# Tuning a minibinder against a bacterial DUF4259 protein

The starting design was a helical minibinder of 86 residues, modelled with its second and third helices lying against a bacterial DUF4259 domain-containing protein.

Target sequence: MGDWGYKVYENDEAADWFASFWESKDFDLLAQEVEQFDPSEENYDTIRAVAHVLIAFGSPYACPFSFIDRLYPTMQATLVILQNMLTPPNDTWSFLDMWGEDPGIVRELEQQIRDLQELLPK

Starting binder sequence: HISLKKGVKMAEQLLKLAEKLKASDDQLYRNLGRIVELAGEFMHLFAEKRGDSKIVDNIHEFLKELIEAAKKQGLDVSELKSIVNQ

In silico complex, binder last:
Amino acid sequence: MGDWGYKVYENDEAADWFASFWESKDFDLLAQEVEQFDPSEENYDTIRAVAHVLIAFGSPYACPFSFIDRLYPTMQATLVILQNMLTPPNDTWSFLDMWGEDPGIVRELEQQIRDLQELLPK
Amino acid sequence: HISLKKGVKMAEQLLKLAEKLKASDDQLYRNLGRIVELAGEFMHLFAEKRGDSKIVDNIHEFLKELIEAAKKQGLDVSELKSIVNQ
């Protein structure tokens, strides 16, 4: 019931977060979700949604000037979270277990990691 | 204001355009493609799945702003403009 596929927008958690984001267009919400992330709260689909937005707006002409100084730090912090979702440092990180290691979700996560790595400065 | 049916049709067109842009040799067009894809995905979600005309209108206004930003970068926005202003 809460999801209908493995794409970042194919679940209710992400859809609810996207609705909030589009109502306010407040890019500080992106940083807040990443800063507040706690693997024991299991808000992994929200982080996937946040990453999706960061990847799209990782271009200077799309990112609001008020957020430009936080963009790369937020993307870097998001990347670390996604990497831990794929390679758990301990049993608290339950993303793969929650998705039953579905190959589609794994491929989607790997693509987001690659996209963030490509966009971040070397 | 756009209708939900028009929003679904527009979203489908945006997603097709995004595929083309993301295949470009030019990084700026690939970047534009990712943003157009996001907008198309959201418009489809909120027009088709959630029936939220207010959010669909917000996405439509964002697309108008995106066209202007892309023009300032020197990008050819004619296809995007055709979809958004239909």
């Amino acid at each position: 019931m809460g999801d209908w596929g493995y794409k970042v927008y194919e679940n209710d958690e992400a859809a609810d977060w996207f609705a909030s984001f589009w109502e306010s267009k407040d890019f500080d919400l992106l940083a807040q979700e990443v800063e507040q992330f706690d693997p024991s709260e299991e808000n992994y689909d929200t982080i996937r949604a946040v990453a999706h937005v960061l990847i799209a707006f990782g271009s200077p002409y799309a990112c609001p000037f008020s957020f430009i100084d936080r963009l790369y730090p937020t993307m870097q912090a998001t990347l670390v979270i996604l990497q831990n979702m794929l390679t758990p440092p301990n049993d608290t990180w339950s993303f793969l277990d929650m998705w039953g290691e579905d190959p589609g979700i794994v491929r989607e996560l790997e693509q987001q990691i690659r996209d963030l790595q490509e966009l971040l400065p070397k | 204001h756009i209708s939900l049916k028009k929003g679904v049709k527009m979203a489908e067109q945006l997603l097709k355009l995004a595929e083309k842009l993301k295949a470009s040799d030019d990084q700026l067009y690939r970047n534009l493609g990712r943003i157009v894809e996001l907008a198309g995905e959201f418009m489809h979600l909120f027009a088709e799945k959630r029936g939220d005309s207010k959010i669909v209108d917000n996405i439509h206004e964002f697309l108008k702003e995106l066209i202007e930003a892309a023009k300032k970068q020197g990008l050819d926005v004619s296809e995007l403009k055709s979809i958004v202003n239909q």

Helix 2 supplied most of the interface. At one end, binder L28, N31, L32 and I35 met the target loop containing S59, Y61 and A62. In the middle, binder L38, F42, L45 and F46 covered a largely hydrophobic surface that included target F18, A19, W22 and F57, while binder E41 hydrogen-bonded to target H52. At the other end, binder K49 lay against target W4, and binder R50 formed salt bridges with target D12 and D16. From helix 3, binder I55, I59 and F62 gathered around target W22.

All structures and binding effects described here were computed, and none was measured.

## Candidate 1: R34F and Q73Y

Together, R34F in helix 2 and Q73Y in helix 3 left predicted binding about the same. The arginine had only grazed target I55, A56 and L119, whereas the phenylalanine rested against I55. The tyrosine lay on target Y61, as the glutamine had. The added rings brought no net benefit, so the starting design was kept.

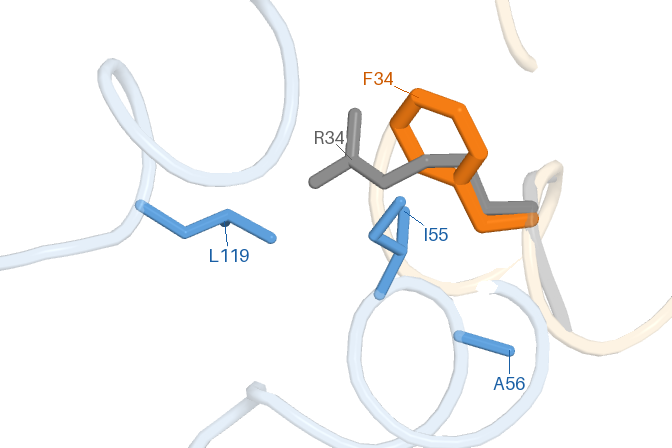
R34F beside target I55, A56 and L119, with the old side chain in gray, the new one in orange and target residues in blue. In every panel, a dashed line is a polar contact in that particular model; the description keeps to bonds found in a majority of the models.

## Candidate 2: L66I

The predicted effect of L66I in helix 3 was neutral. Neither leucine nor its isomer made a lasting contact with the target, which probably explains why the exchange mattered so little. It was not carried forward.

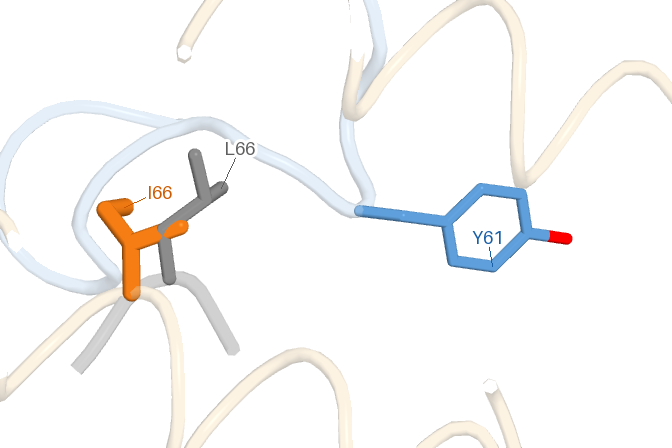
L66I, shown with target Y61.

## Candidate 3: Q27P, F42L and K49R

The helix 2 substitutions Q27P, F42L and K49R were predicted to strengthen binding greatly, making this the best design so far. Their own contacts hardly explain the gain. Position 27 had no stable target contact before or after, leucine took over from phenylalanine against target F18 and W22, and arginine replaced lysine on target W4.

The differences lay elsewhere. Binder R34 gained a hydrogen bond to the backbone of target I55, and binder N58 gained hydrogen bonds to target W22 and K25, although binder L38 left target H52. A smaller residue at 42 may have let the helices settle differently, but no single substitution can be credited.

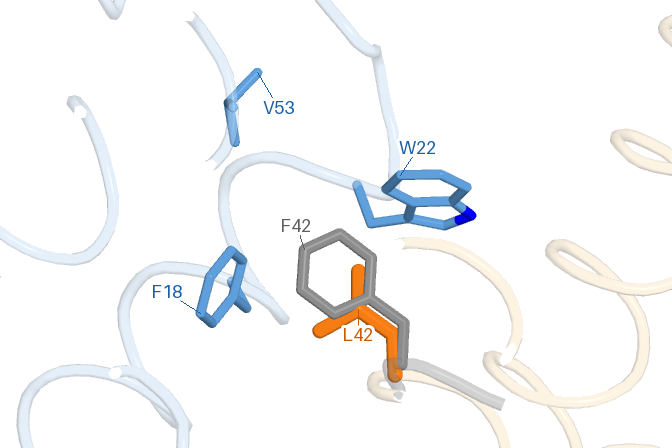
F42L beside target F18, W22 and V53.

## Candidate 4: L38F and R49N

Pairing L38F with R49N had a strongly negative predicted effect, and both were discarded. Binder L38 had fitted against target V53, A56 and F57, and phenylalanine also reached target F18, W22 and H52. However, binder R34 lost its backbone hydrogen bond, binder N58 came away from target W22, and the short N49 scarcely reached target W4. The ring may have wedged the surfaces apart, a reminder that touching more residues need not mean fitting better.

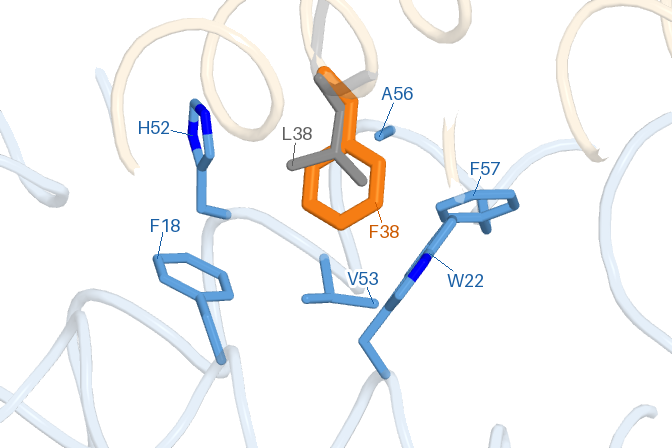
L38F among target F18, W22, H52, V53, A56 and F57.

## Candidate 5: R49M, R50P and F62A

R49M, R50P and F62A were predicted to weaken binding severely and were not kept. The binder could no longer be placed reliably, so only the old contacts offer clues. Proline cannot reproduce the salt bridges from binder R50 to target D12 and D16, and it tends to disrupt helices. Alanine lacks the ring that binder F62 had laid against target W22, K25 and F57, while methionine removed the charge beside target W4. Any of these could have contributed.

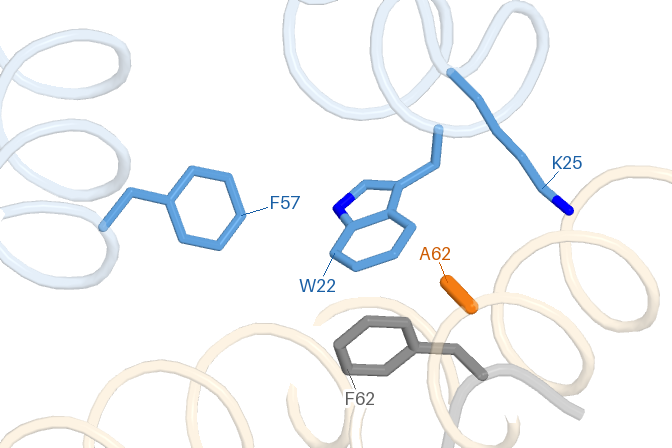
F62A, shown with target W22, K25 and F57.

## Candidate 6: K54E and A70K

With K54E and A70K in helix 3, the predicted effect was positive, and both entered the best design so far. Position 54 made no persistent target contact in either form, and the new K70 only brushed target Y61. Such sparse contacts leave the gain unexplained.

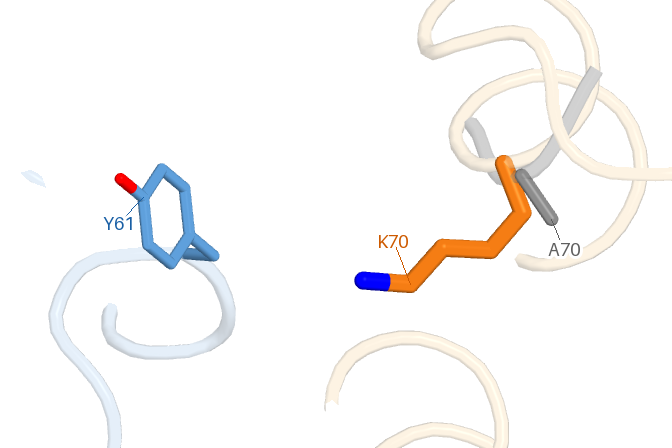
A70K near target Y61.

## Candidate 7: R34Y and L38F

Combining R34Y with L38F was predicted to weaken binding sharply, so neither was retained. Tyrosine gave up the arginine's hydrogen bond to the backbone of target I55 and merely skimmed target A56. Phenylalanine again spread toward target F18, W22 and H52, and binder N31 lost a hydrogen bond to the backbone of target A56. Both candidates containing F38 had thus lost nearby hydrogen bonds, suggesting that the ring was too bulky, though it was not tested alone.

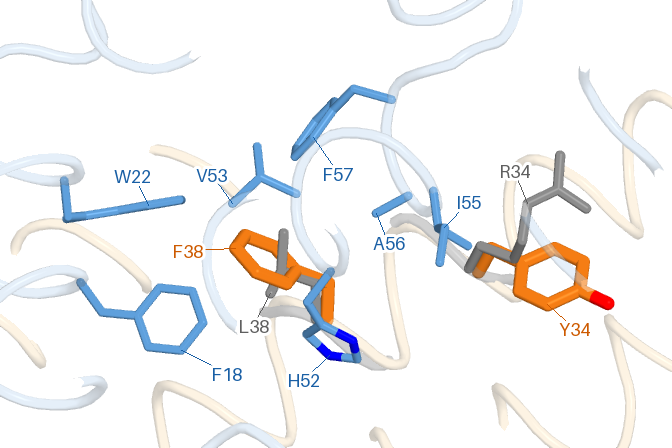
L38F and R34Y with target F18, W22, H52, I55, A56 and F57.

## Candidate 8: E41F, L42I and R49N

E41F, L42I and R49N had a large negative predicted effect and were dropped. No dependable binding arrangement emerged. Binder E41 had rested on target Y9 and hydrogen-bonded to target H52, a bond that a phenylalanine side chain cannot make. Isoleucine branches closer to the backbone than leucine and may have suited target F18 and W22 less well, while asparagine offered less reach toward target W4.

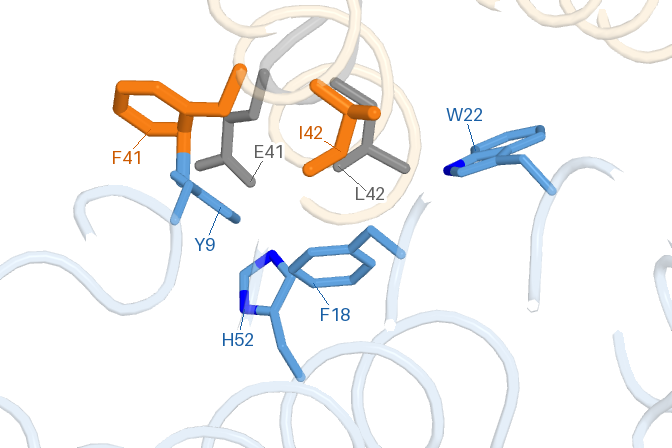
L42I and E41F with target Y9, F18, W22 and H52.

## Candidate 9: I59Y

On its own, I59Y in helix 3 was predicted to weaken binding greatly, so isoleucine stayed. Tyrosine still lay against target W22, but neighbouring binder N58 lost both its hydrogen bond and its packing with that tryptophan. Binder L38 also parted from target V53. The larger side chain probably crowded the area around target W22 and shifted the surrounding interface.

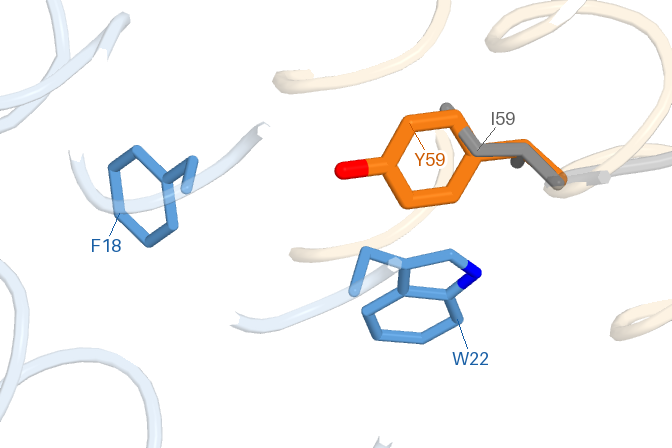
I59Y beside target F18 and W22.

## Candidate 10: N31D

N31D, early in helix 2, was predicted to strengthen binding and joined the best design so far. Asparagine had hydrogen-bonded to the backbone of target A56. Aspartate instead bonded to target S59 and rested against target A62. The two side chains are similar in size, but a carboxylate is a stronger hydrogen-bond acceptor, which plausibly suited this loop better.

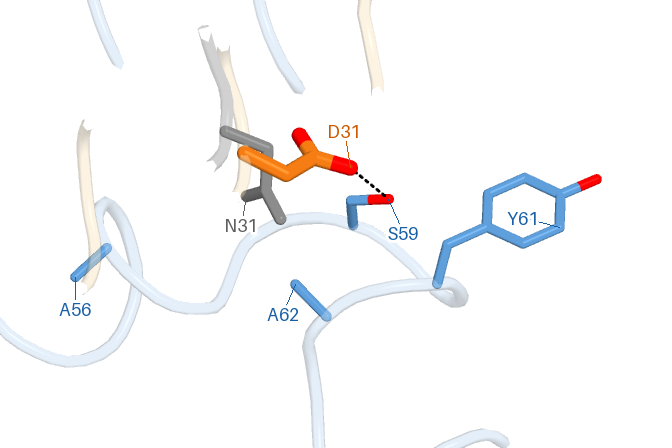
N31D with target A56, S59, Y61 and A62.

## Candidate 11: D31L

The predicted effect of D31L was negative, and aspartate was retained. Leucine touched target S59 without a hydrogen bond and no longer met target A62, while binder L28 lost its contact with target Y61. Filling the space with a nonpolar group apparently could not replace the polar interaction.

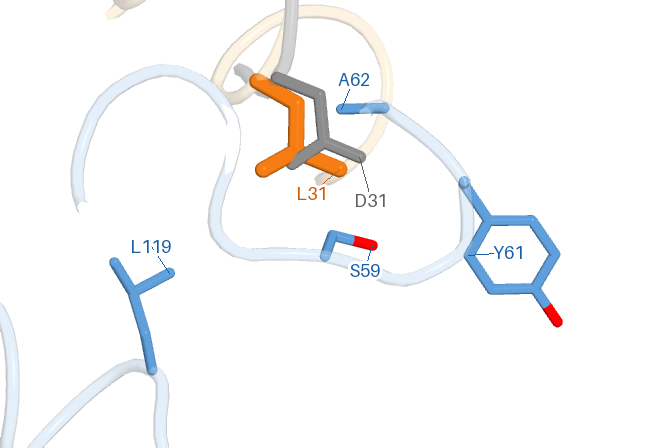
D31L with target S59, Y61, A62 and L119.

## Candidate 12: L28R and R50W

L28R and R50W, at opposite ends of helix 2, were predicted to weaken binding and were set aside. Arginine did not maintain the leucine's contact with target Y61. Tryptophan lay against target A15 and D16 but gave up the salt bridges to target D12 and D16, and binder L38 lost target F57. Either a charge in place of hydrophobic packing or a neutral ring on an acidic patch could account for the decline.

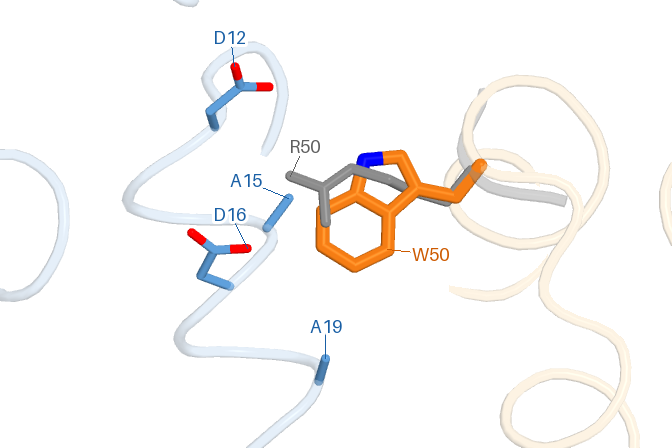
R50W beside target D12, A15, D16 and A19.

## Candidate 13: E41D

E41D left predicted binding essentially unchanged and was not adopted. The shorter acid preserved both the packing against target Y9 and the hydrogen bond to target H52. New contacts, from binder L38 to target H52 and binder L45 to target Y9, brought no evident advantage. This site seemed to tolerate either length of acidic side chain.

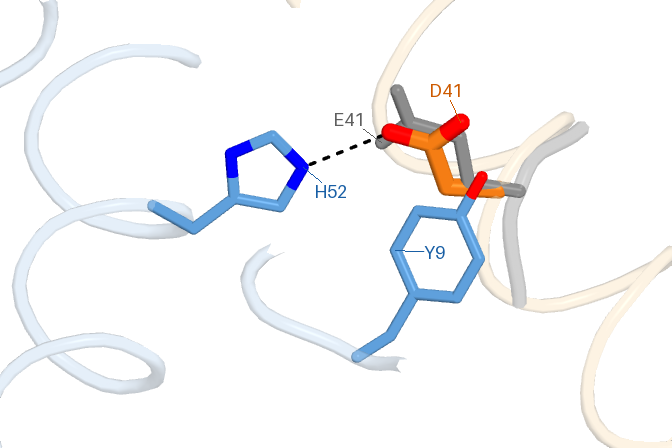
E41D beside target Y9 and H52.

## Candidate 14: R34G, L38V and F46I

For R34G, L38V and F46I, the predicted effect was strongly negative, and none was kept. The binder's position on the target became uncertain. Each substitution trimmed an interface side chain: binder R34 had met target I55 and A56, binder L38 had covered target V53, A56 and F57, and binder F46 had lain on target F18 and A19. Lost packing is a likely cause, and glycine may also have loosened helix 2.

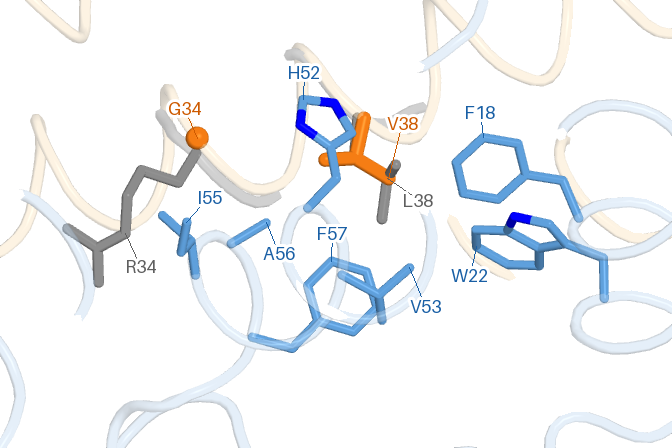
L38V and R34G with target residues including V53, I55, A56 and F57.

## Candidate 15: E41W, F46W and K70F

The aromatic substitutions E41W, F46W and K70F were predicted to weaken binding greatly and were rejected. Binder W41 stayed on target Y9 but made no hydrogen bond to target H52. Binder W46 met target A15 and A19, leaving target F18. In the best design so far, K70 hydrogen-bonded to the backbone of target Y61, whereas phenylalanine found no lasting contact. The larger rings apparently did not make up for the lost polar interactions.

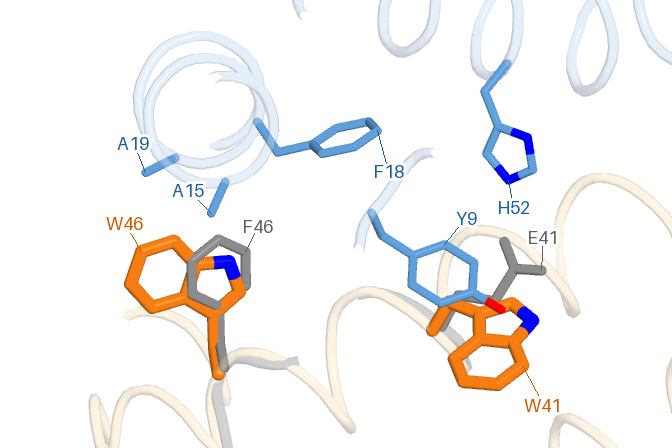
F46W and E41W with target Y9, A15, F18, A19 and H52.

## Candidate 16: F62E and K70A

F62E with K70A had a large negative predicted effect, so the pair was discarded. Glutamate formed a salt bridge with target K25 and still touched target W22, but it lost target F57. Binder N58 also lost its hydrogen bond to target K25, and alanine at 70 removed the bond to target Y61. The new salt bridge may have been outweighed by these losses and by the cost of placing a charge against aromatic surface.

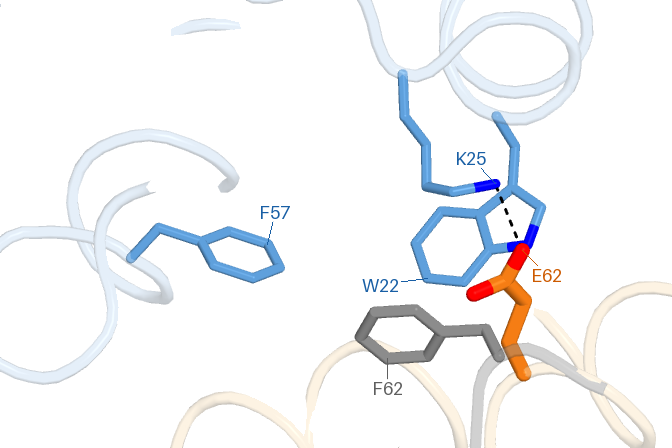
F62E beside target W22, K25 and F57.

## Candidate 17: D31K and L45H

D31K and L45H were together predicted to weaken binding severely, and neither was carried forward. The modelled complex was too uncertain to reveal new contacts. Lysine reversed the charge that had faced target S59, and histidine put a more polar group where leucine had lain against target W4 and A15. This candidate could not separate the two effects.

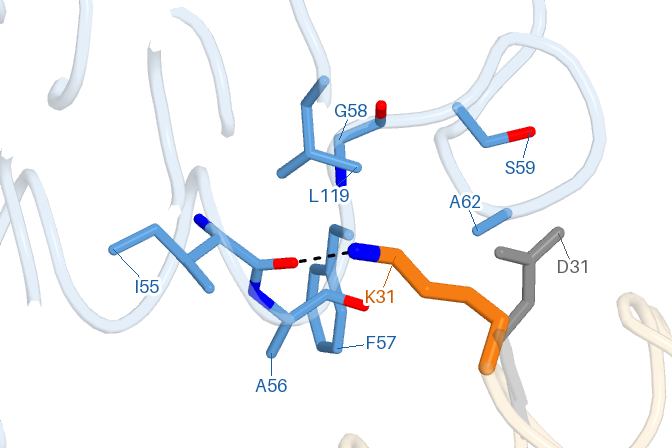
D31K with target residues including A56, F57, G58, S59 and A62.

## Candidate 18: R34I, R49F and N58I

The predicted effect of R34I, R49F and N58I was strongly negative, leaving the best design so far unchanged. Binder I34 touched target A56 but could not bond to the backbone of target I55. Binder I58 lost the hydrogen bonds to target W22 and K25, and binder F49 made only glancing contact with target W4. These hydrophobic replacements seem to have sacrificed specific interactions while adding little packing.

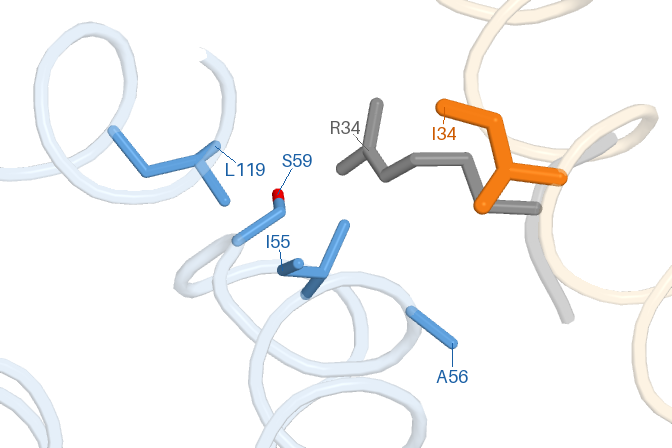
R34I with target I55, A56, S59 and L119.

## Candidate 19: D31K

D31K alone was predicted to weaken binding greatly and was not kept. Lysine lay against target S59 without the aspartate's hydrogen bond, and binder R34 lost its bond to the backbone of target I55. A large decline therefore did not require L45H. Lysine fared worse than leucine had here, perhaps because its positive charge repelled binder R34, a helical turn away.

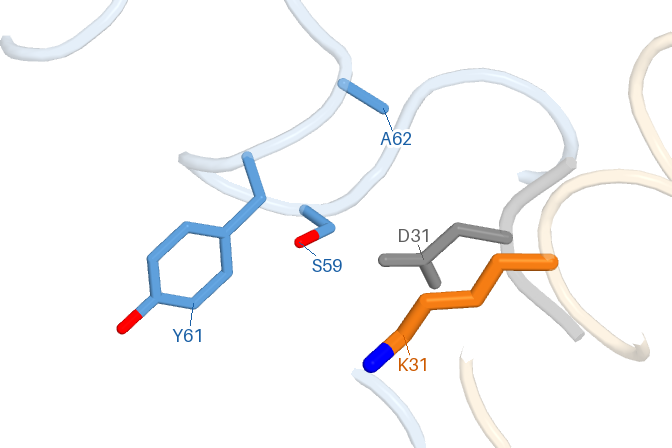
D31K beside target S59, Y61 and A62.

## The best design and what this target wants

Candidate 10 was the best overall. It carried Q27P, N31D, F42L, K49R, K54E and A70K, had a confidently modelled interface, and was predicted to bind much more strongly than the starting design.

Final binder sequence: HISLKKGVKMAEQLLKLAEKLKASDDPLYRDLGRIVELAGELMHLFAERRGDSEIVDNIHEFLKELIEAKKKQGLDVSELKSIVNQ

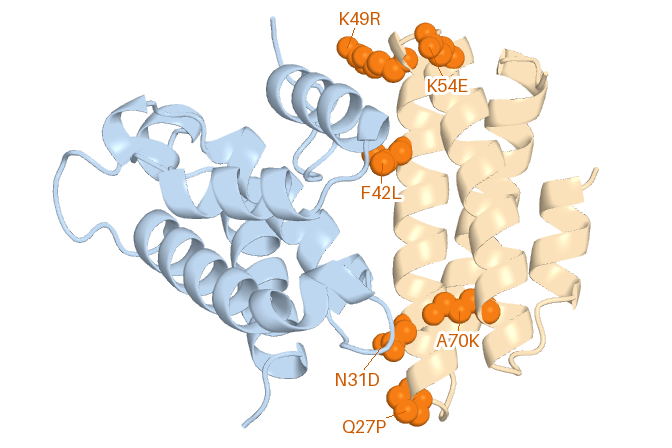
The final complex, with the target in pale blue, the binder in pale orange and the side chains that differ from the start as orange spheres.

The predictions favor a hydrophobic centre of closely matched size. Binder L38, L42, L45 and F46 on helix 2, with I59 and F62 on helix 3, covered the surface around target A15, F18, W22 and F57. Around that centre they favor specific polar partners: aspartate at 31 for target S59, arginine at 34 for the backbone of target I55, either acid at 41 for target H52, arginine at 50 for target D12 and D16, and asparagine at 58 for target W22 and K25. Long basic side chains at 49 and 70 reached target W4 and Y61, respectively.

The evidence is most direct at binder positions 31, 41 and 59, which were changed singly, while the other preferences are inferred from combined substitutions. The predictions argue against lysine or leucine at 31, aromatic bulk at 59 and probably at 38, shrinking several central side chains at once, and trading the surrounding hydrogen bonds and salt bridges for hydrophobic surface.